Substitutions in a nanobody against a Sphingobium cloacae polyketide cyclase/dehydrase

The target is a polyketide cyclase/dehydrase from Sphingobium cloacae.

Target sequence: MAQIEESAELNRNADDAWRAFGAWEAVADWHPMLERVEADGNQPGARRRAYTKDGQEQVERLVSRDEASRSYRYAMVETGLPVENYMAEFRIDAVDADHSKVTWTARFDEIGRKGEGAEAVRGFFEAGVKALASSCPSSGI

Starting nanobody, numbered sequentially along the chain: QVQLQESGGGLVQAGGSLRLSCAASGSTLDIIAMTWYRQAPGKQREWVATMLIKGRKVYASSVEGRFTLSRDNAKNTVYLQMNSLKPEDTAVYYCNLGDKTDAYWGQGTQVTVSS

Predicted starting complex, target first:
Amino acid sequence: MAQIEESAELNRNADDAWRAFGAWEAVADWHPMLERVEADGNQPGARRRAYTKDGQEQVERLVSRDEASRSYRYAMVETGLPVENYMAEFRIDAVDADHSKVTWTARFDEIGRKGEGAEAVRGFFEAGVKALASSCPSSGI
Amino acid sequence: QVQLQESGGGLVQAGGSLRLSCAASGSTLDIIAMTWYRQAPGKQREWVATMLIKGRKVYASSVEGRFTLSRDNAKNTVYLQMNSLKPEDTAVYYCNLGDKTDAYWGQGTQVTVSS
Repeated sequence: MAQIEESAELNRNADDAWRAFGAWEAVADWHPMLERVEADGNQPGARRRAYTKDGQEQVERLVSRDEASRSYRYAMVETGLPVENYMAEFRIDAVDADHSKVTWTARFDEIGRKGEGAEAVRGFFEAGVKALASSCPSSGI
Repeated sequence: QVQLQESGGGLVQAGGSLRLSCAASGSTLDIIAMTWYRQAPGKQREWVATMLIKGRKVYASSVEGRFTLSRDNAKNTVYLQMNSLKPEDTAVYYCNLGDKTDAYWGQGTQVTVSS
């Protein structure tokens, strides 16, 4: 079983960050690898189809959403990635009154070549959290 | 070299309006977001509003409903329309451009709201 975790600090309080980035249906608004997302809802059980800029598609299902902990969990329904039993969590934790931390984690079983699935997921999560950090810069040049 | 120039600040009475502009010029970058921050004397820099990579607009709760982002792609400029201004909106407003690796700041434009 593989585990991936990527995180970044955000110069934005957790509630504002969650409101900006925590919408299940809107991940393509900020993730640089995504062309678009089509979702059929925003509650547990909803599905989203994510289209990458390189022409890949993933269908994911929202498993749970918790506004109090500023987190949601999701599973894959259809994927070309060499992974099975995929479960991920996107969460935003308060660091202090004006700062937060985004953490994006996943657990899954790899199929086929060792490390191929983990590298793909890590690359996607890393690009995402870096983009969020760039959207919330801590200081000027 | 990326350069950001804010403009449109000034003195206005409470209840009034101003439109701030942030014009970007210089080298091409992989732009992730353009953000407005503000800083009042003696306070930390406060997030105001962000336009994300695909044009989605997000606002701090303190300004939502009063402030509106827009852009003019031909001029490579983002605007902040500020309506129903209050004395507590008095601050220097900074434009920020974030790319994959760096953040770029303008020099700021003063907004003063008198009661």

All structures here are computed, and each effect on binding is inferred from the modelled complex rather than measured.

The first design, I32V+L52F+R56L+D99N, is predicted to make the binder less sticky toward the target than the starting sequence. It trims a CDR1 side chain, adds an aromatic ring to CDR2, and removes charges from CDR2 and CDR3. Neither sequence settles into a reliable position on the target, so no contact explains the loss. The starting sequence remains the current lead.

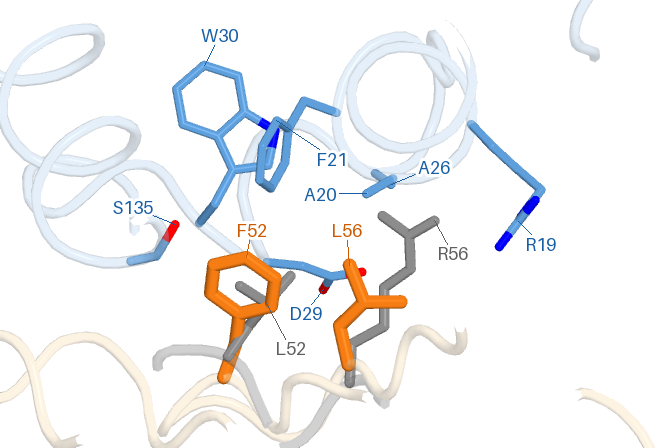
Binder substitutions R56L and L52F near target R19, A20, F21, A26, D29, W30 and S135, with old side chains gray, new ones orange and target residues blue. In every panel, a dashed line is a polar contact in that particular model; the text goes by what most predictions agree on, which may be fewer bonds.

Carrying I32K, the binder forms a weaker predicted interaction than the current lead. A long, positive side chain replaces a hydrophobic one in CDR1, but the placement stays uncertain and the cause is unclear. It is not kept.

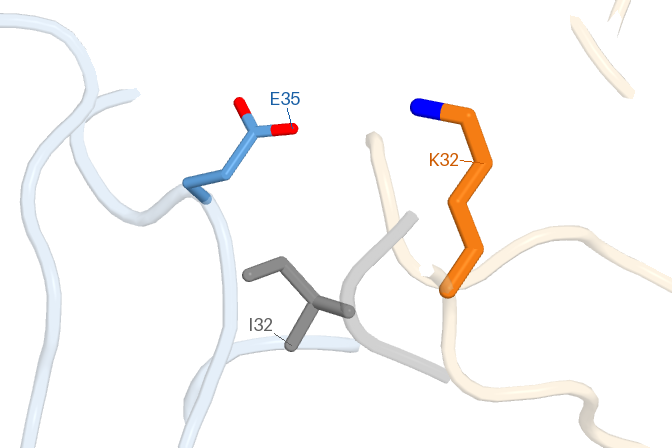
I32K with target E35, the old binder laid onto the new pose.

The likely effect of A33L is that binding gets weaker. Leucine needs much more room than this CDR1 alanine, though without a dependable model of the complex, crowding is only a guess. A33 stays.

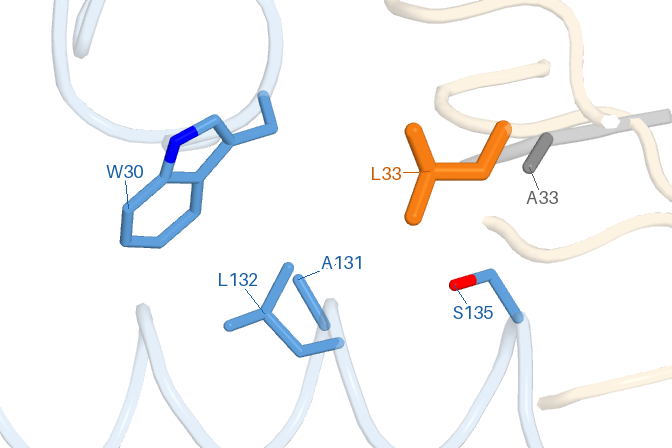
A33L with target W30, A131, L132 and S135.

L52V+I53A+V58A+Y59F leaves the binder less sticky in the prediction. Together these strip hydrophobic bulk and a hydroxyl from CDR2. The binding geometry is still unresolved, no single substitution can be blamed, and all are dropped.

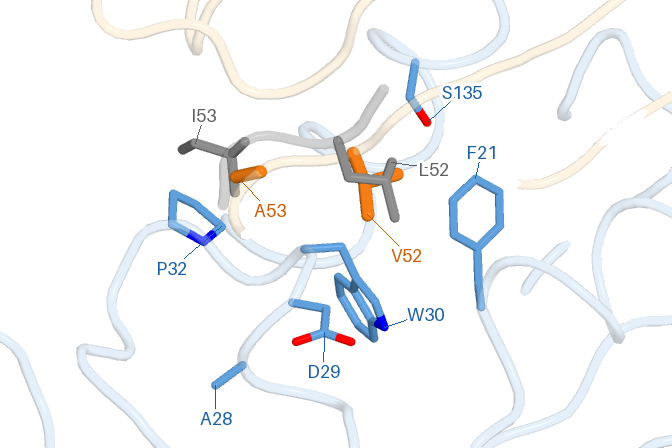
L52V and I53A with target F21, A28, D29, W30, P32 and S135.

With V58T, the modelled interaction is weaker than that of the current lead. Threonine keeps the shape of this CDR2 valine but trades a methyl for a hydroxyl. The position may prefer a nonpolar group, although there are no trustworthy contacts to confirm it. Valine stays.

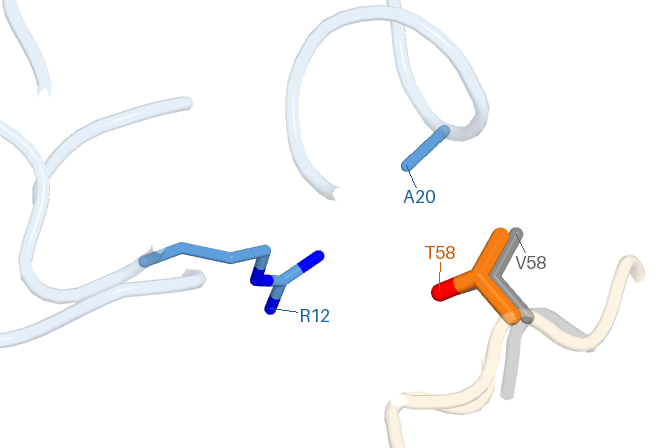
V58T with target R12 and A20.

The expected effect of V58L is that binding gets neither stronger nor weaker. Leucine is larger but still nonpolar, which fits the same tentative preference. The binder still has no well-defined place on the target, and the current lead is unchanged.

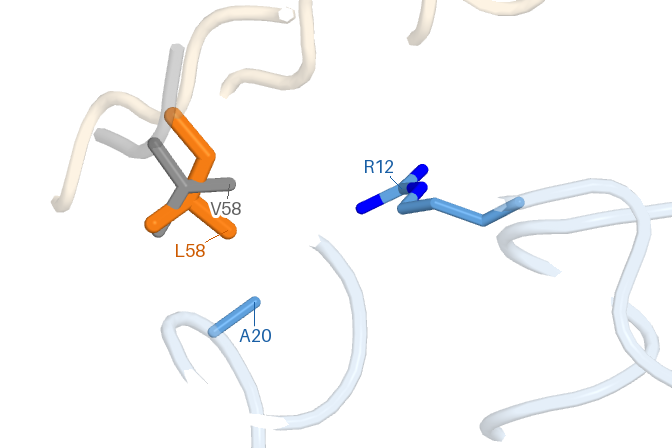
V58L with target R12 and A20.

I32Y is computed to make the binder less sticky. A large aromatic side chain in CDR1 does not settle the complex, and the models offer no reason for the decline. It is set aside.

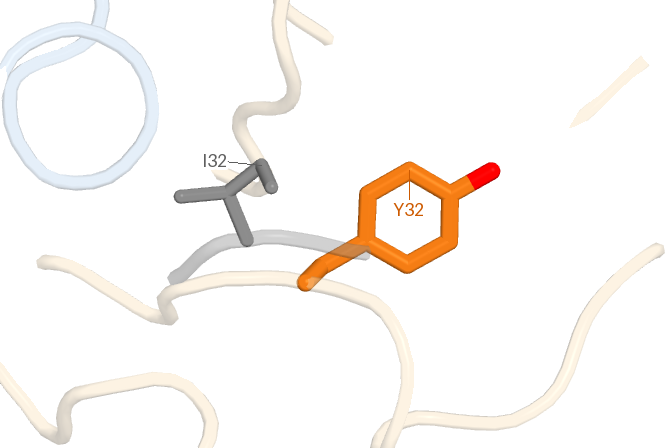
I32Y, the old binder laid onto the new pose, with no target residue close enough to draw.

Carrying K54S, the binder forms a stronger predicted interaction than the current lead. A credible complex now appears, with CDR2 against a target helix. Binder S54 packs on target D29 and hydrogen bonds to it, both through its side chain and backbone to backbone. Lysine might seem the natural partner for an aspartate, but a short hydroxyl side chain probably lets the loop come close enough for the backbones to pair. This design becomes the current lead.

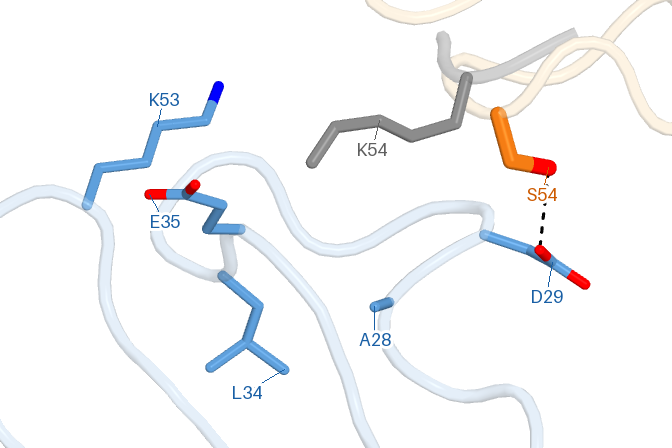
K54S with target A28, D29, L34, E35 and K53.

The likely effect of I53Y+Y59K+D102E+A103G is that binding gets much weaker. In the current lead, binder I53 packs on target D29 and W30 and makes a backbone hydrogen bond with D29, while the backbone of binder Y59 bonds to target R19. In CDR3, D102 only grazes target S134, and A103 rests on target P137. The variant loses this defined arrangement. A bulky ring at 53 or the missing methyl at 103 could contribute, but the effects cannot be separated, and none of the substitutions is kept.

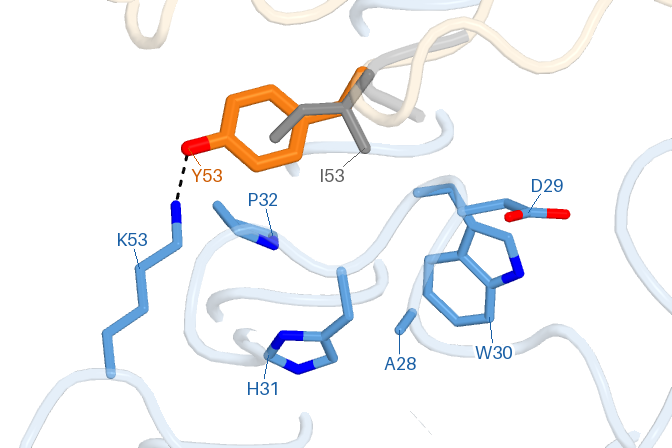
I53Y with target A28, D29, W30, H31, P32 and K53.

R56Y makes the binder far less sticky in the model. Binder R56, in CDR2, forms a salt bridge with target D29, packs against it, and hydrogen bonds to the backbone of target R19 and A20. With tyrosine the complex is no longer reliably placed. A neutral, rigid ring cannot offer arginine's charge or its spread of hydrogen bond donors, which probably anchor the loop here. R56 stays.

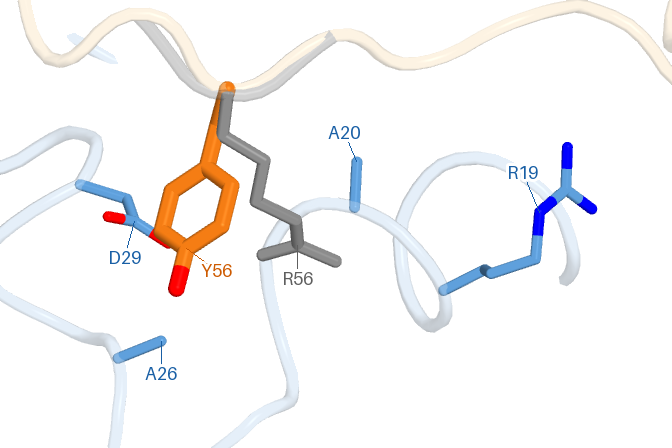
R56Y with target R19, A20, A26 and D29, the variant laid onto the earlier design's pose.

With A103N, the predicted interaction is much stronger than that of the current lead. The CDR3 alanine only packs on target P137. Asparagine keeps that contact and adds a hydrogen bond to the backbone of target S134. Elsewhere, binder I32 gains packing on target S134, binder I53 on target P32, and framework W105 on target S139. Backbone carbonyls near the end of a helix often lack partners, so an amide donor plausibly suits this spot and steadies the wider interface. The design, now holding K54S+A103N, becomes the current lead.

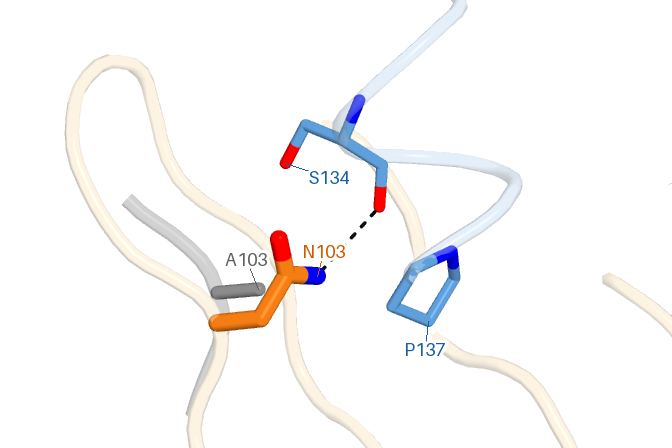
A103N with target S134 and P137.

The likely effect of K100G is that binding stays about the same. The CDR3 lysine has no consistent contact with the target, whereas glycine makes a backbone hydrogen bond to target S134. Binder T35 also gains a bond to the backbone of target S135, but binder I32 loses its packing on S134. These shifts may offset one another, and the current lead stands.

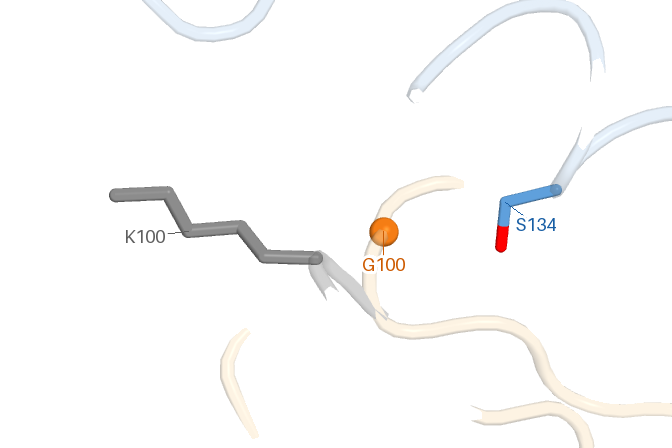
K100G with target S134.

I32K+L52F+I53R+K100G is predicted to make the binder stickier. The binder shifts on the target. Where I32 packed on target P32, A131 and S134, K32 hydrogen bonds to the backbone of target A28, H31 and L34, despite lying near the like charge of target K53. Binder F52 keeps the leucine's packing on target D29 but not on F21. Binder R53 gives up the isoleucine's packing and its backbone bond to D29, and only brushes target E35. G100 lightly contacts target A131 and S134.

The shift reaches other positions too. Binder Y37 gains a hydrogen bond to target R12 as binder T50 loses one, R56 gains packing on target A26, and the T101 backbone bonds to target S134. Binder A33 comes off target S135, and S54 loses its backbone pairing with D29. No single substitution can take the credit: I32K alone was unfavorable in the starting sequence, and K100G alone was neutral. The gain may depend on the new orientation as a whole. All four are carried forward in the new current lead.

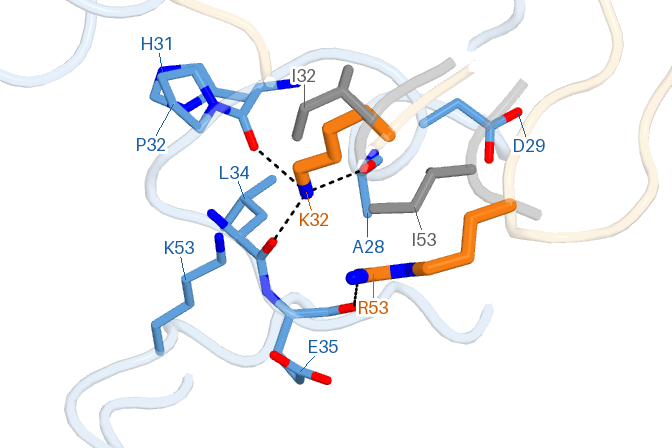
I32K and I53R with target A28, D29, H31, P32, L34, E35 and K53, the old binder laid onto the new pose.

Carrying Y59F, the binder forms a modelled interaction that roughly matches that of the current lead. This CDR2 position bonds to target R19 through its own backbone, so the bond survives removal of the hydroxyl. Binder K32 loses its bond to the target L34 backbone at no evident cost. Y59 is retained.

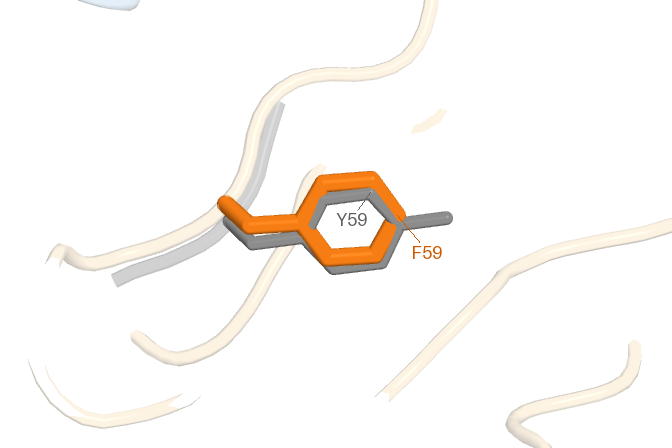
Y59F, with no target residue close enough to draw.

The expected effect of K32N is that binding gets neither stronger nor weaker. The shorter asparagine loses the lysine's bonds to the backbone of target A28, H31 and L34 and makes only glancing contact with target D29. It also removes the positive charge near target K53. Relief of that repulsion may balance the lost bonds, or those bonds may contribute little. The current lead keeps K32.

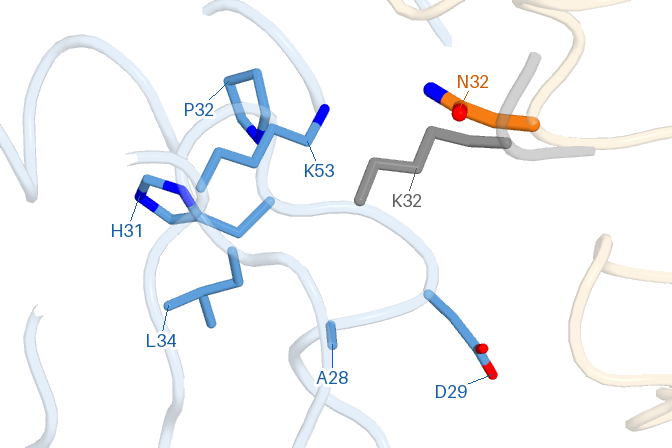
K32N with target A28, D29, H31, P32, L34 and K53.

Y59H leaves the binder no more or less sticky in the prediction. The backbone bond to target R19 again persists. Binder W47 gains packing on target A20, the S61 backbone bonds to target D16, and E64 packs on R19, while K32 loses its bonds to target H31 and L34. Contacts seem to be redistributed without net benefit, and the substitution is not adopted.

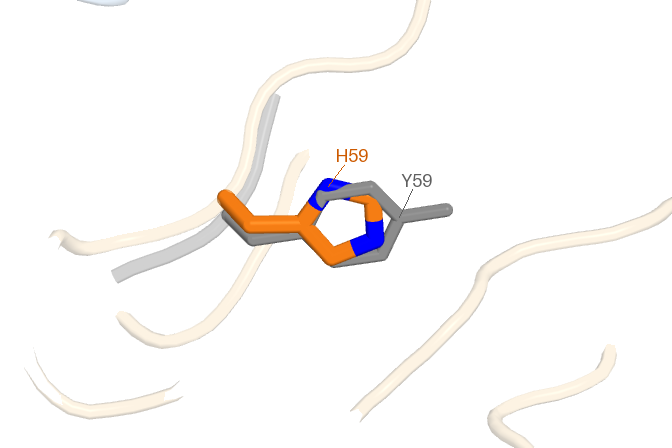
Y59H, with no target residue near enough to be shown.

With F52I, the computed interaction is far weaker than that of the current lead. Binder F52 packs on target D29, and with isoleucine the complex loses its defined geometry. Leucine supported a stable placement in earlier leads, so an aromatic ring is not always required. Isoleucine branches next to the backbone, which may distort CDR2 or fit poorly against D29. F52 stays.

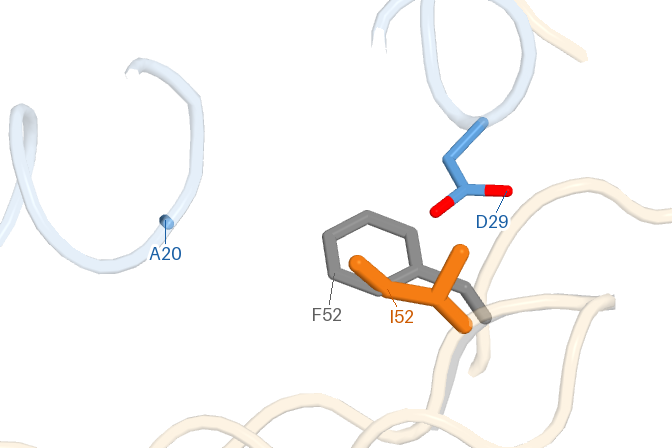
F52I with target A20 and D29.

The likely effect of K32R+F52I+R56E+V58G is that binding gets much weaker. No reliable placement remains to support the backbone bonds made by K32, the packing of F52 on target D29, or that of V58 on target A20. R56E also replaces the salt bridge partner of D29 with a negative charge, which should repel it. However, F52I alone causes a large predicted loss, so the cost of the other substitutions is unknown. The current lead is unchanged.

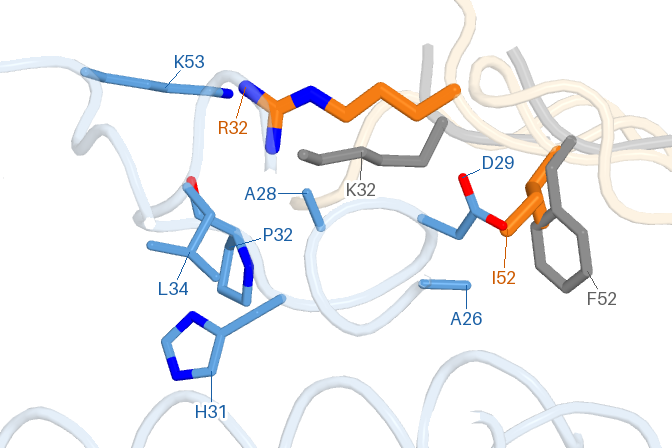
K32R and F52I with target A26, A28, D29, H31, P32, L34 and K53, the variant laid onto the earlier design's pose.

The best design overall carries I32K+L52F+I53R+K54S+K100G+A103N. It is predicted to bind far better than the starting sequence, and its interface is modelled with confidence.

Final sequence: QVQLQESGGGLVQAGGSLRLSCAASGSTLDIKAMTWYRQAPGKQREWVATMFRSGRKVYASSVEGRFTLSRDNAKNTVYLQMNSLKPEDTAVYYCNLGDGTDNYWGQGTQVTVSS

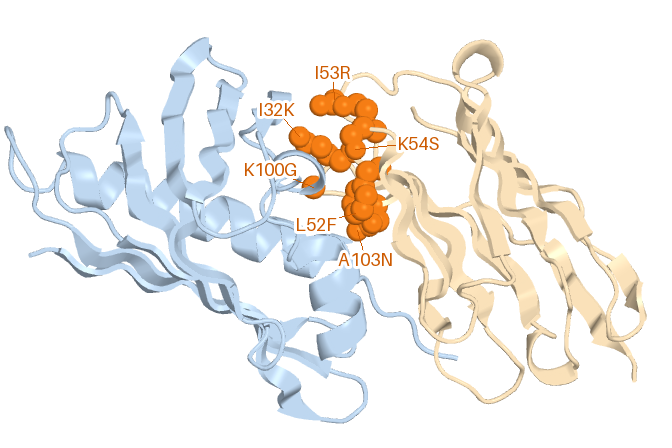
The whole final complex, with the target pale blue, the binder pale orange, and side chains that differ from the start as orange spheres.

The predictions favor a binder that holds two patches of this target. Around target D29, they favor a small hydrogen bonding serine at binder position 54, an arginine at 56 for the salt bridge and the bond to the A20 backbone, and phenylalanine or, in the earlier orientation, leucine at 52. A nonpolar residue at 58 appears to suit target A20. Around target S134 and P137, they favor asparagine at 103, which both hydrogen bonds and packs, supported by the T101 backbone. Framework residues complete the modelled interface, though none was varied: Y37 meets target R12, S135 and P137, W47 packs on R12 and D16, R45 on S139, and W105 on P137.

There is more freedom at binder position 59, where the contact is through the backbone and tyrosine, phenylalanine and histidine fare alike. Lysine and asparagine are comparable at 32 in the final design, as were lysine and glycine at 100 in an earlier lead. The predictions argue most clearly against giving up the arginine at 56 or placing isoleucine at 52, and they favor serine over lysine at 54 and asparagine over alanine at 103.